Target, a metal-binding protein from Alphaproteobacteria: MADASAPVELLVCTTCRAGQPTDAEGPRPGTQLFDALGASDLPDNVTIKGVECFSNCDFGCSITVRGGDERWTYVYGNFTGADDAELVADGITKYAATADGLVPWRERSTHFRKNCIARIPPLEIPE

Starting antibody Fv, numbered sequentially along each chain: VH: EVQLQQSGAELVRPGALVKLSCKASGFTFARSFIHWVKQRPEQGLELIGWILPGVSITIYDPKFQDKASITADTSSNTAYLQLSSLTSEDTAVYYCARYRFMRFDYWGQGTTLTVSS VL: DIKMTQSPSSMSASLGESVTITCKASRDIDDQLSWYQQKPWKSPKTLIYYASTLKDGVPSRFSGSGSGQDYSLTISSLESDDTATYYCLQNYKSPRTFGSGTKLELK

The two are predicted to dock like this:
């Protein structure tokens, strides 16, 4: 049954440098974003997973949000690290509240409106 | 019920250090974005920074980077604002607030700090 | 930093009048603006977010409008309870910044 309680996965690129030099000290910006999101208050149906590289490492961190057979899958980029944790937590919470993954345009933050890399239709194909 | 209970008024001398507290109840403190806000009568509201207490990640407005230190104790559900090298410009009311859904949804009652020689 | 220029700094109006408070951002903030009310000796409270969305429990005589760099809060049919200072806040880019405030008094 398709409803807003269906599981949601938030995939975070943990190897992302967000444009930092390869010799930069400290944890990578992608890992910092992943850790902050894992420690934040997200809906119970959201699972956060670290993944390697979405081929966007030099220009910003990327995330993918997907959930169930009936939700659209979205890839977003140009995050800078833990600074964006509030922003991502808000966007994922709104996504998780939908049955189809389609958050109303006005309820999307500017970052999510302007930095969508890919929009992938639901896996389930009606006959 | 969500509550943010702040510590009482402080009167301190210039050059001193003060630590203000904000005790949370009614929500998962460790996983919430807690902000500190400064209010002076003629200057309005200014954001100081925020903390995600469970991992102690903090972000500061650049103008407060050398003035303020934000910490939290998840065992007591309490956020702290430490202000150093106090001057008369630090005389203000300080609020803690929870930020969620692109707005501040709950505020503490405020703590008045007076810096006077 | 994004500067928020709020006007007027203070105003007086009579019961039942309609007033408008404005907030101009130093750049396009794409409707990422909220309005707060602060009564004397009280903490601020949210009135409006996303430029025009009324928070649950806020009277419908409050409304928000605008886009781009130019935003407004309108209070219709003023009541005595509306005596307060009003602030805008941009949520577009860190650091988030408030307007300087508008003190509203009833005549």
């Amino acid at each position: 049954m398709a409803d807003a309680s269906a599981p949601v996965e938030l995939l975070v690129c943990t190897t992302c440098r967000a444009g930092q030099p390869t010799d930069a000290e400290g944890p990578r910006p992608g890992t910092q974003l992943f850790d902050a999101l894992g420690a934040s208050d997200l809906p119970d149906n959201v699972t956060i997973k670290g993944v390697e590289c979405f081929s966007n490492c030099d220009f910003g961190c990327s995330i993918t949000v997907r959930g169930g057979d009936e939700r659209w899958t979205y890839v977003y980029g140009n995050f800078t690290g833990a600074d964006d944790a509030e922003l991502v937590a808000d966007g994922i919470t709104k996504y998780a509240a939908t049955a189809d993954g389609l958050v109303p345009w006005r309820e999307r933050s500017t970052h999510f409106r302007k930095n969508c890399i890919a929009r992938i239709p639901p896996l389930e194909i009606p006959e | 019920e969500v509550q943010l209970q702040q510590s009482g008024a402080e009167l301190v001398r210039p050059g001193a250090l003060v630590k203000l507290s904000c005790k949370a109840s009614g929500f998962t403190f460790a996983r919430s974005f807690i902000h500190w806000v400064k209010q002076r009568p003629e200057q309005g509201l200014e954001l100081i920074g925020w903390i995600l207490p469970g991992v102690s990640i903090t972000i500061y407005d650049p103008k407060f980077q050398d003035k303020a230190s934000i910490t939290a104790d998840t065992s007591s559900n309490t956020a702290y604002l430490q202000l150093s090298s106090l001057t008369s410009e630090d005389t203000a009311v300080y609020y803690c607030a929870r930020y969620r859904f692109m707005r501040f949804d709950y505020w503490g009652q405020g703590t008045t700090l007076t810096v006077s020689s | 930093d994004i500067k928020m220029t709020q006007s007027p700094s203070s105003m007086s109006a009579s019961l039942g009048e309609s007033v408008t408070i404005t907030c101009k951002a130093s750049r396009d903030i794409d409707d990422q603006l909220s309005w707060y009310q602060q009564k004397p000796w009280k903490s601020p409270k949210t009135l409006i977010y996303y430029a025009s969305t009324l928070k649950d429990g806020v009277p419908s005589r409050f409304s928000g409008s605008g886009s781009g760099q130019d935003y407004s809060l309108t209070i219709s049919s003023l009541e005595s309870d509306d005596t307060a200072t009003y602030y805008c806040l941009q949520n577009y880019k860190s650091p988030r910044t408030f307007g300087s405030g508008t003190k509203l008094e009833l005549k």

The site is largely helical. It combines small target residues (A36, A39, A85) with acidic ones (D41, D83, E86), and extends to the helix carrying T110. Binder residues are marked heavy or light, and all others belong to the target. None of these binders has been made or assayed, so structures and binding effects alike are predictions. Each design is compared with the parent, the best sequence so far.

Heavy I57M replaces a CDR-H2 isoleucine that rests on target A36. The design comes out far ahead in the prediction and becomes the parent. Methionine keeps A36 and reaches target Q32, probably through its longer, flexible chain. The pose also shifts: heavy W50 gains a hydrogen bond to D83, and E86 bonds to the heavy F101 backbone instead of heavy H35, so the benefit may not be purely local.

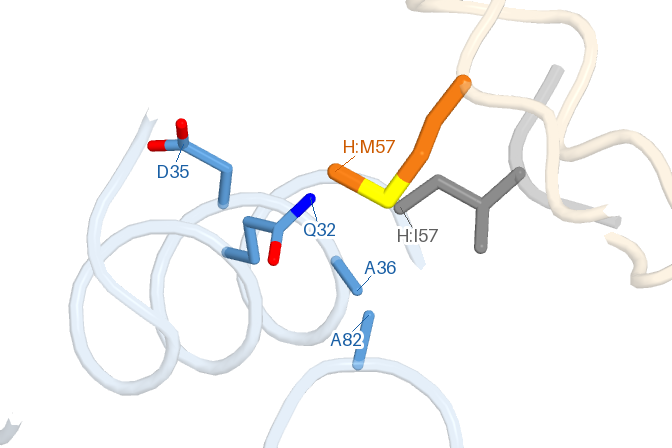
Heavy I57M, with the old side chain gray, the new one orange and target Q32, D35, A36 and A82 blue. Each close-up shows one of several predicted models, with close polar atoms joined by dashes; the text counts only contacts that most of the models share.

Light S94L alters a CDR-L3 serine that touches and hydrogen-bonds to target D83. Predicted affinity is much lower. No reliable pose emerges, but leucine cannot supply that bond and would plausibly crowd the carboxylate.

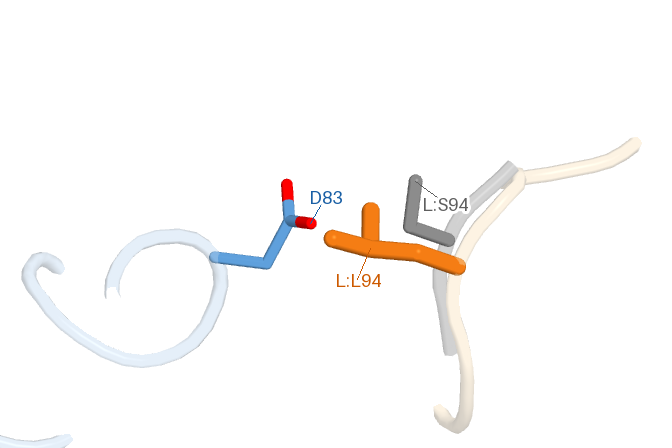
Light S94L laid onto the parent's pose, with target D83.

Light Q32D changes a CDR-L1 glutamine that grazes target L87 and H111. The modelled interface deteriorates. Aspartate only brushes T110, and the contacts of heavy F101 and M102 with E86, and of light Y50 with D90, disappear. Added negative charge may be unwelcome near this acidic helix.

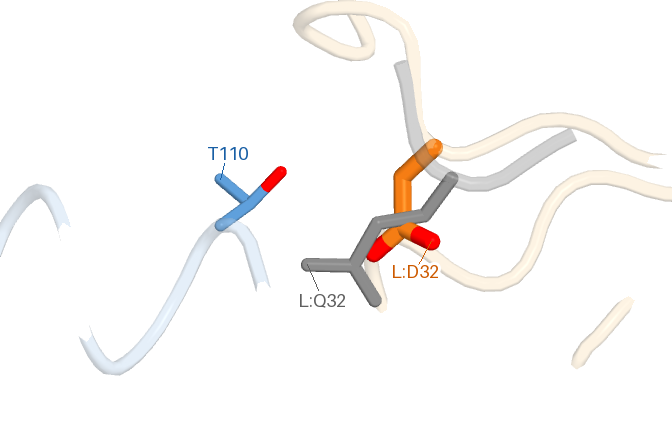
Light Q32D with target T110, the parent laid onto the new pose.

Heavy M57S exchanges the methionine lying against target Q32 and A36 for serine. This is predicted to weaken binding greatly. The binder cannot be placed with confidence; serine is probably too short and polar to cover this patch.

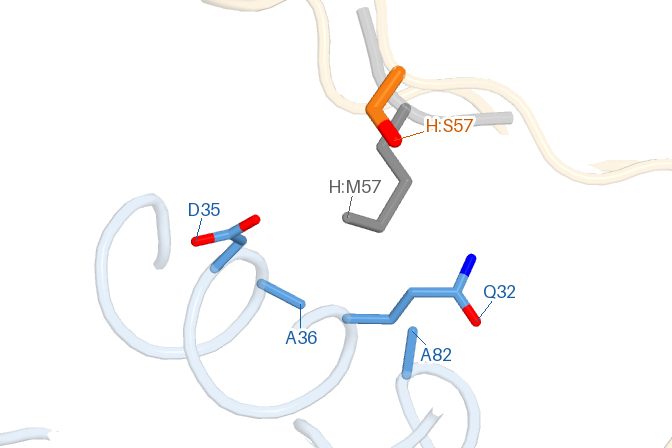
Heavy M57S laid onto the parent's pose, with target Q32, D35, A36 and A82.

Heavy R31Y replaces a CDR-H1 arginine that contacts target A39 and S40, hydrogen-bonds to the G38 and S40 backbone, and forms a salt bridge with D41. The design falls far behind in the prediction. Its pose is uncertain, but tyrosine presumably cannot match arginine's combination of positive charge and hydrogen-bond donors.

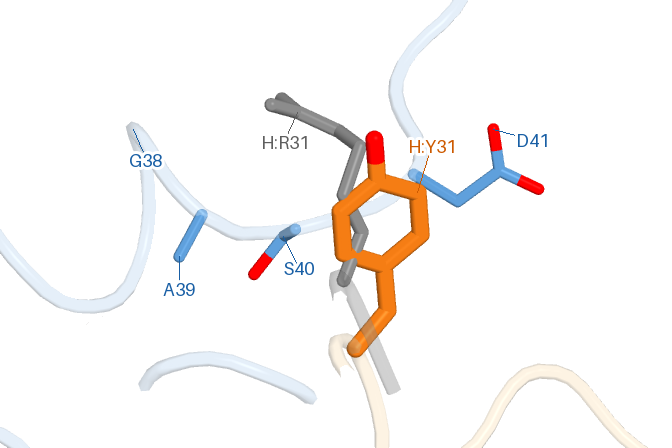
Heavy R31Y with target G38, A39, S40 and D41.

Light R96V edits a CDR-L3 arginine that holds target D83 by a salt bridge and a hydrogen bond to its backbone. Predicted affinity is lower. Valine makes no lasting target contact, and heavy W50 also loses its bond to D83. New contacts elsewhere, including a salt bridge from light D30 to R113 in place of K114, apparently do not compensate.

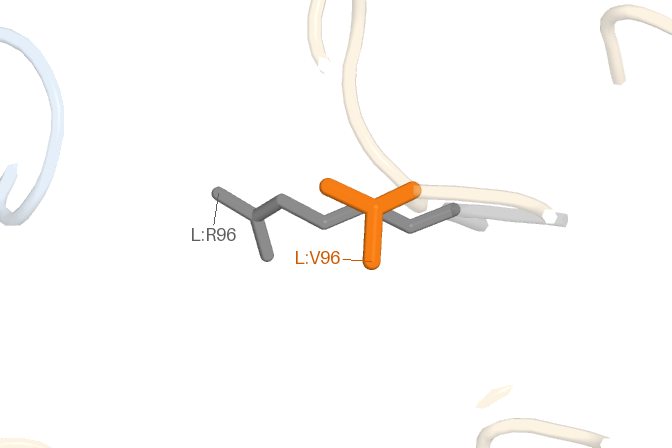
Light R96V, the parent laid onto the new pose, with no target residue near enough to draw.

Heavy V55I enlarges a CDR-H2 valine that sits against target A39. The modelled interface improves, and the edit is carried forward. Isoleucine retains A39 and also meets D35, suggesting that its extra carbon covers more of the helix surface.

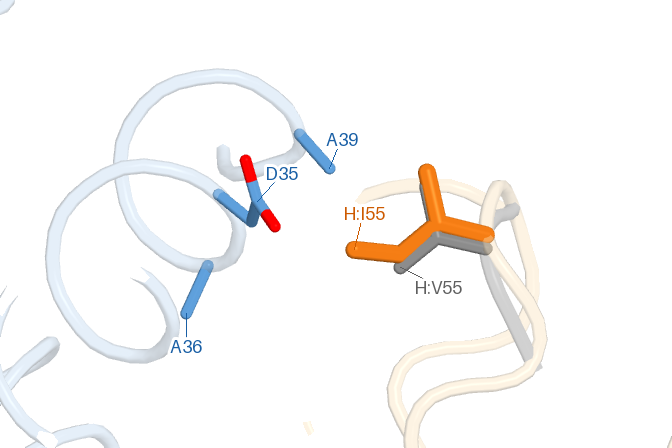
Heavy V55I with target D35, A36 and A39.

Heavy F33R replaces a CDR-H1 ring nestled among target A36, S40, A85 and E86. Predicted affinity is essentially unchanged, and the parent stays. Arginine forms a salt bridge with D83 and bonds to its backbone, while heavy R100 loses its salt bridge to D41. The polar gains may simply offset this loss and that of the ring's packing.

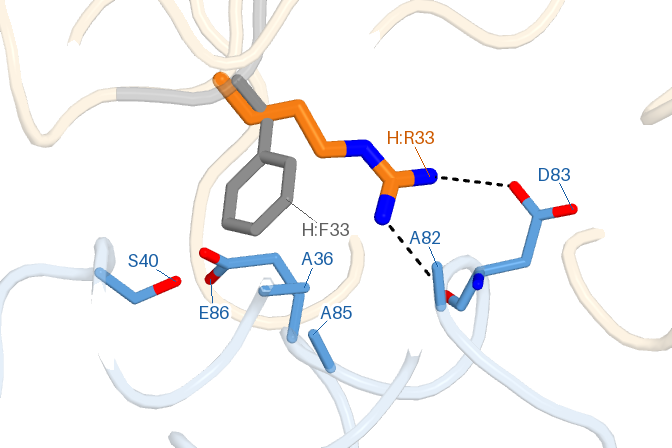
Heavy F33R with target A36, S40, A82, D83, A85 and E86.

Heavy M57D puts aspartate in place of the methionine spanning target Q32 and A36. In the prediction, the design comes out far behind. There is no dependable pose to inspect. Together with isoleucine and serine, the result suggests a need for nonpolar reach, and nearby D35 may also repel the new charge.

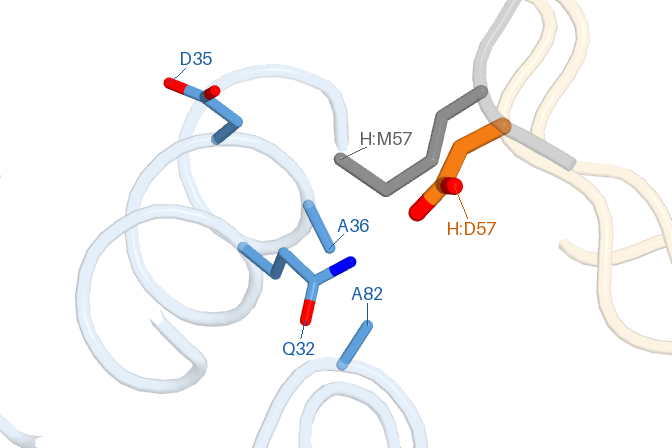
Heavy M57D with target Q32, D35, A36 and A82.

Heavy R100F changes the CDR-H3 arginine that forms a salt bridge with target D41. The modelled interface deteriorates sharply. Phenylalanine lies against E86 in a shifted pose, and heavy R31 loses its bonds to the G38 and S40 backbone. The charge pair probably helps anchor the binder on this target loop.

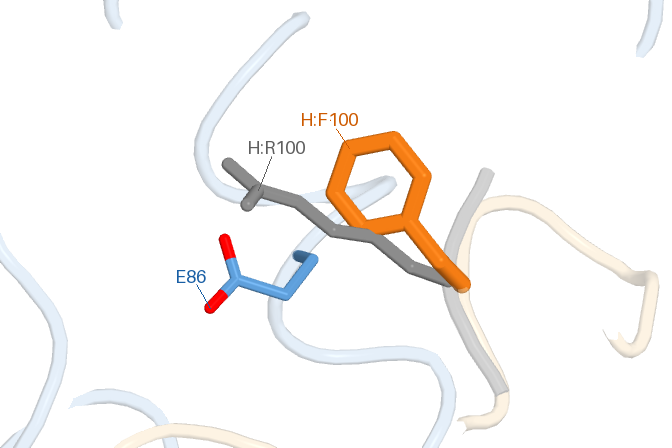
Heavy R100F with target E86, the parent laid onto the new pose.

Heavy F101S alters a CDR-H3 residue whose backbone hydrogen-bonds to target E86. The design is level with the parent in the prediction and is not adopted. Serine keeps the same bond, which needs no particular side chain and may explain the tolerance.

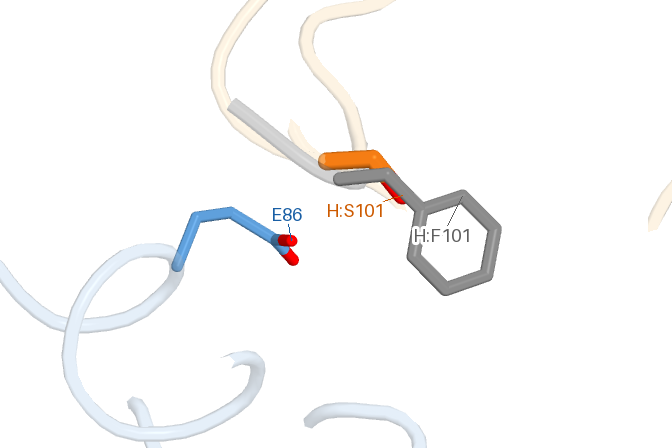
Heavy F101S with target E86.

Heavy S32Y replaces a CDR-H1 serine that has no persistent contact with the target. The edit is predicted to strengthen binding and joins the parent. Tyrosine leans on D41 and hydrogen-bonds to it, apparently crossing a gap that serine cannot. Heavy R100 also gains a bond to the D41 backbone, and heavy F101 settles against A89 and D90.

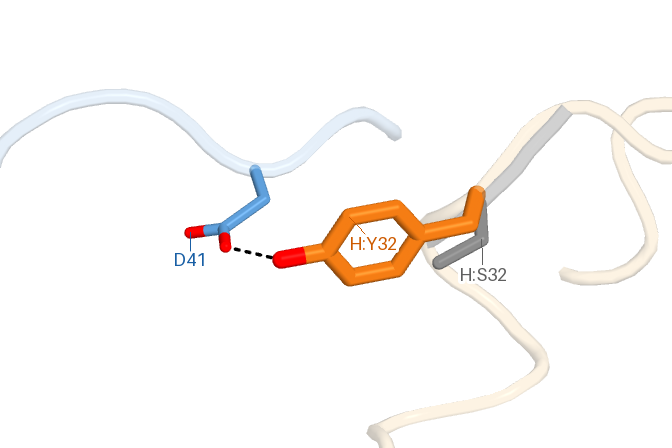
Heavy S32Y with target D41.

Light Q32L returns to the glutamine that skims target L87 and H111. The modelled interface is about as good as before, so glutamine stays. Leucine rests against L87, while heavy F101 loses contact with T93. Tolerance of leucine supports the idea that aspartate's charge, more than the loss of glutamine, causes the earlier setback here.

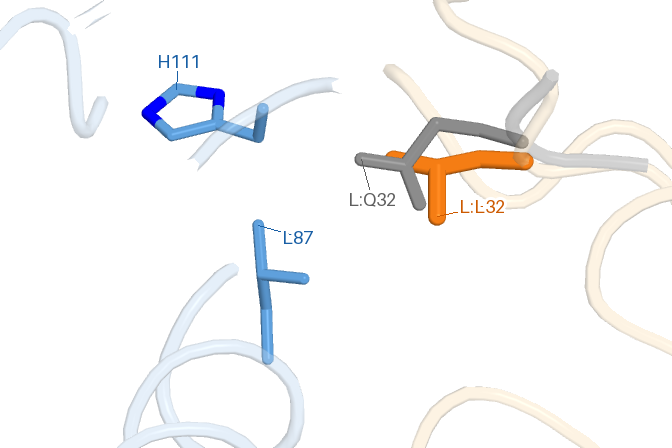
Light Q32L with target L87 and H111.

Light D30N changes a CDR-L1 aspartate that touches target T110 and K114 and forms a salt bridge with the latter. Predicted affinity is far lower. Asparagine instead hydrogen-bonds to N115, the pose moves, and heavy R31 loses contacts with S40 and D41. Since the two side chains are similar in size, the charge probably helps orient the whole Fv.

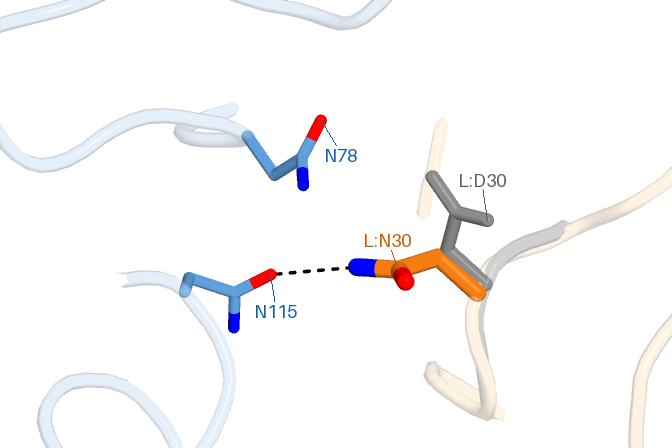
Light D30N with target N78 and N115, the parent laid onto the new pose.

Heavy I55P substitutes proline for the isoleucine touching target D35 and A39. Predicted binding hardly changes, and the parent is retained. Proline keeps A39 while heavy M57 takes up D35, which may preserve the coverage that isoleucine adds over valine.

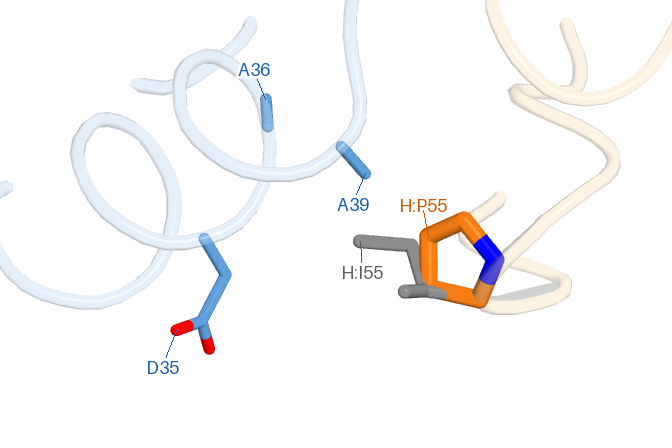
Heavy I55P with target D35, A36 and A39.

The best design, heavy S32Y+V55I+I57M, has a confidently modelled interface and comes out far ahead of the start in the prediction: VH: EVQLQQSGAELVRPGALVKLSCKASGFTFARYFIHWVKQRPEQGLELIGWILPGISMTIYDPKFQDKASITADTSSNTAYLQLSSLTSEDTAVYYCARYRFMRFDYWGQGTTLTVSS VL: DIKMTQSPSSMSASLGESVTITCKASRDIDDQLSWYQQKPWKSPKTLIYYASTLKDGVPSRFSGSGSGQDYSLTISSLESDDTATYYCLQNYKSPRTFGSGTKLELK

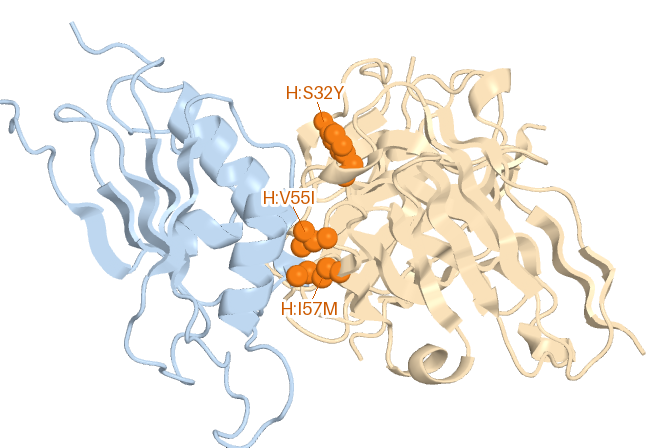
The final complex, with the target pale blue, the binder pale orange and the side chains that differ from the start as orange spheres.

The predictions favor a binder that combines nonpolar cover with matched charges. The target helix from Q32 to A39 is best served by a long, flexible methionine at heavy 57, with isoleucine or proline at heavy 55. The D41 loop calls for arginines at heavy 31 and 100, supported by tyrosine at heavy 32. Target D83 suits a small hydrogen-bond donor at light 94 and arginine at light 96, while K114 pairs with aspartate at light 30.

Arginine at heavy 33, serine at heavy 101 and leucine at light 32 are tolerated without predicted gain. The changes to avoid are short polar or acidic residues at heavy 57, a bulky nonpolar residue at light 94, an acid at light 32, and loss of charge at heavy 31, heavy 100, light 30 or light 96.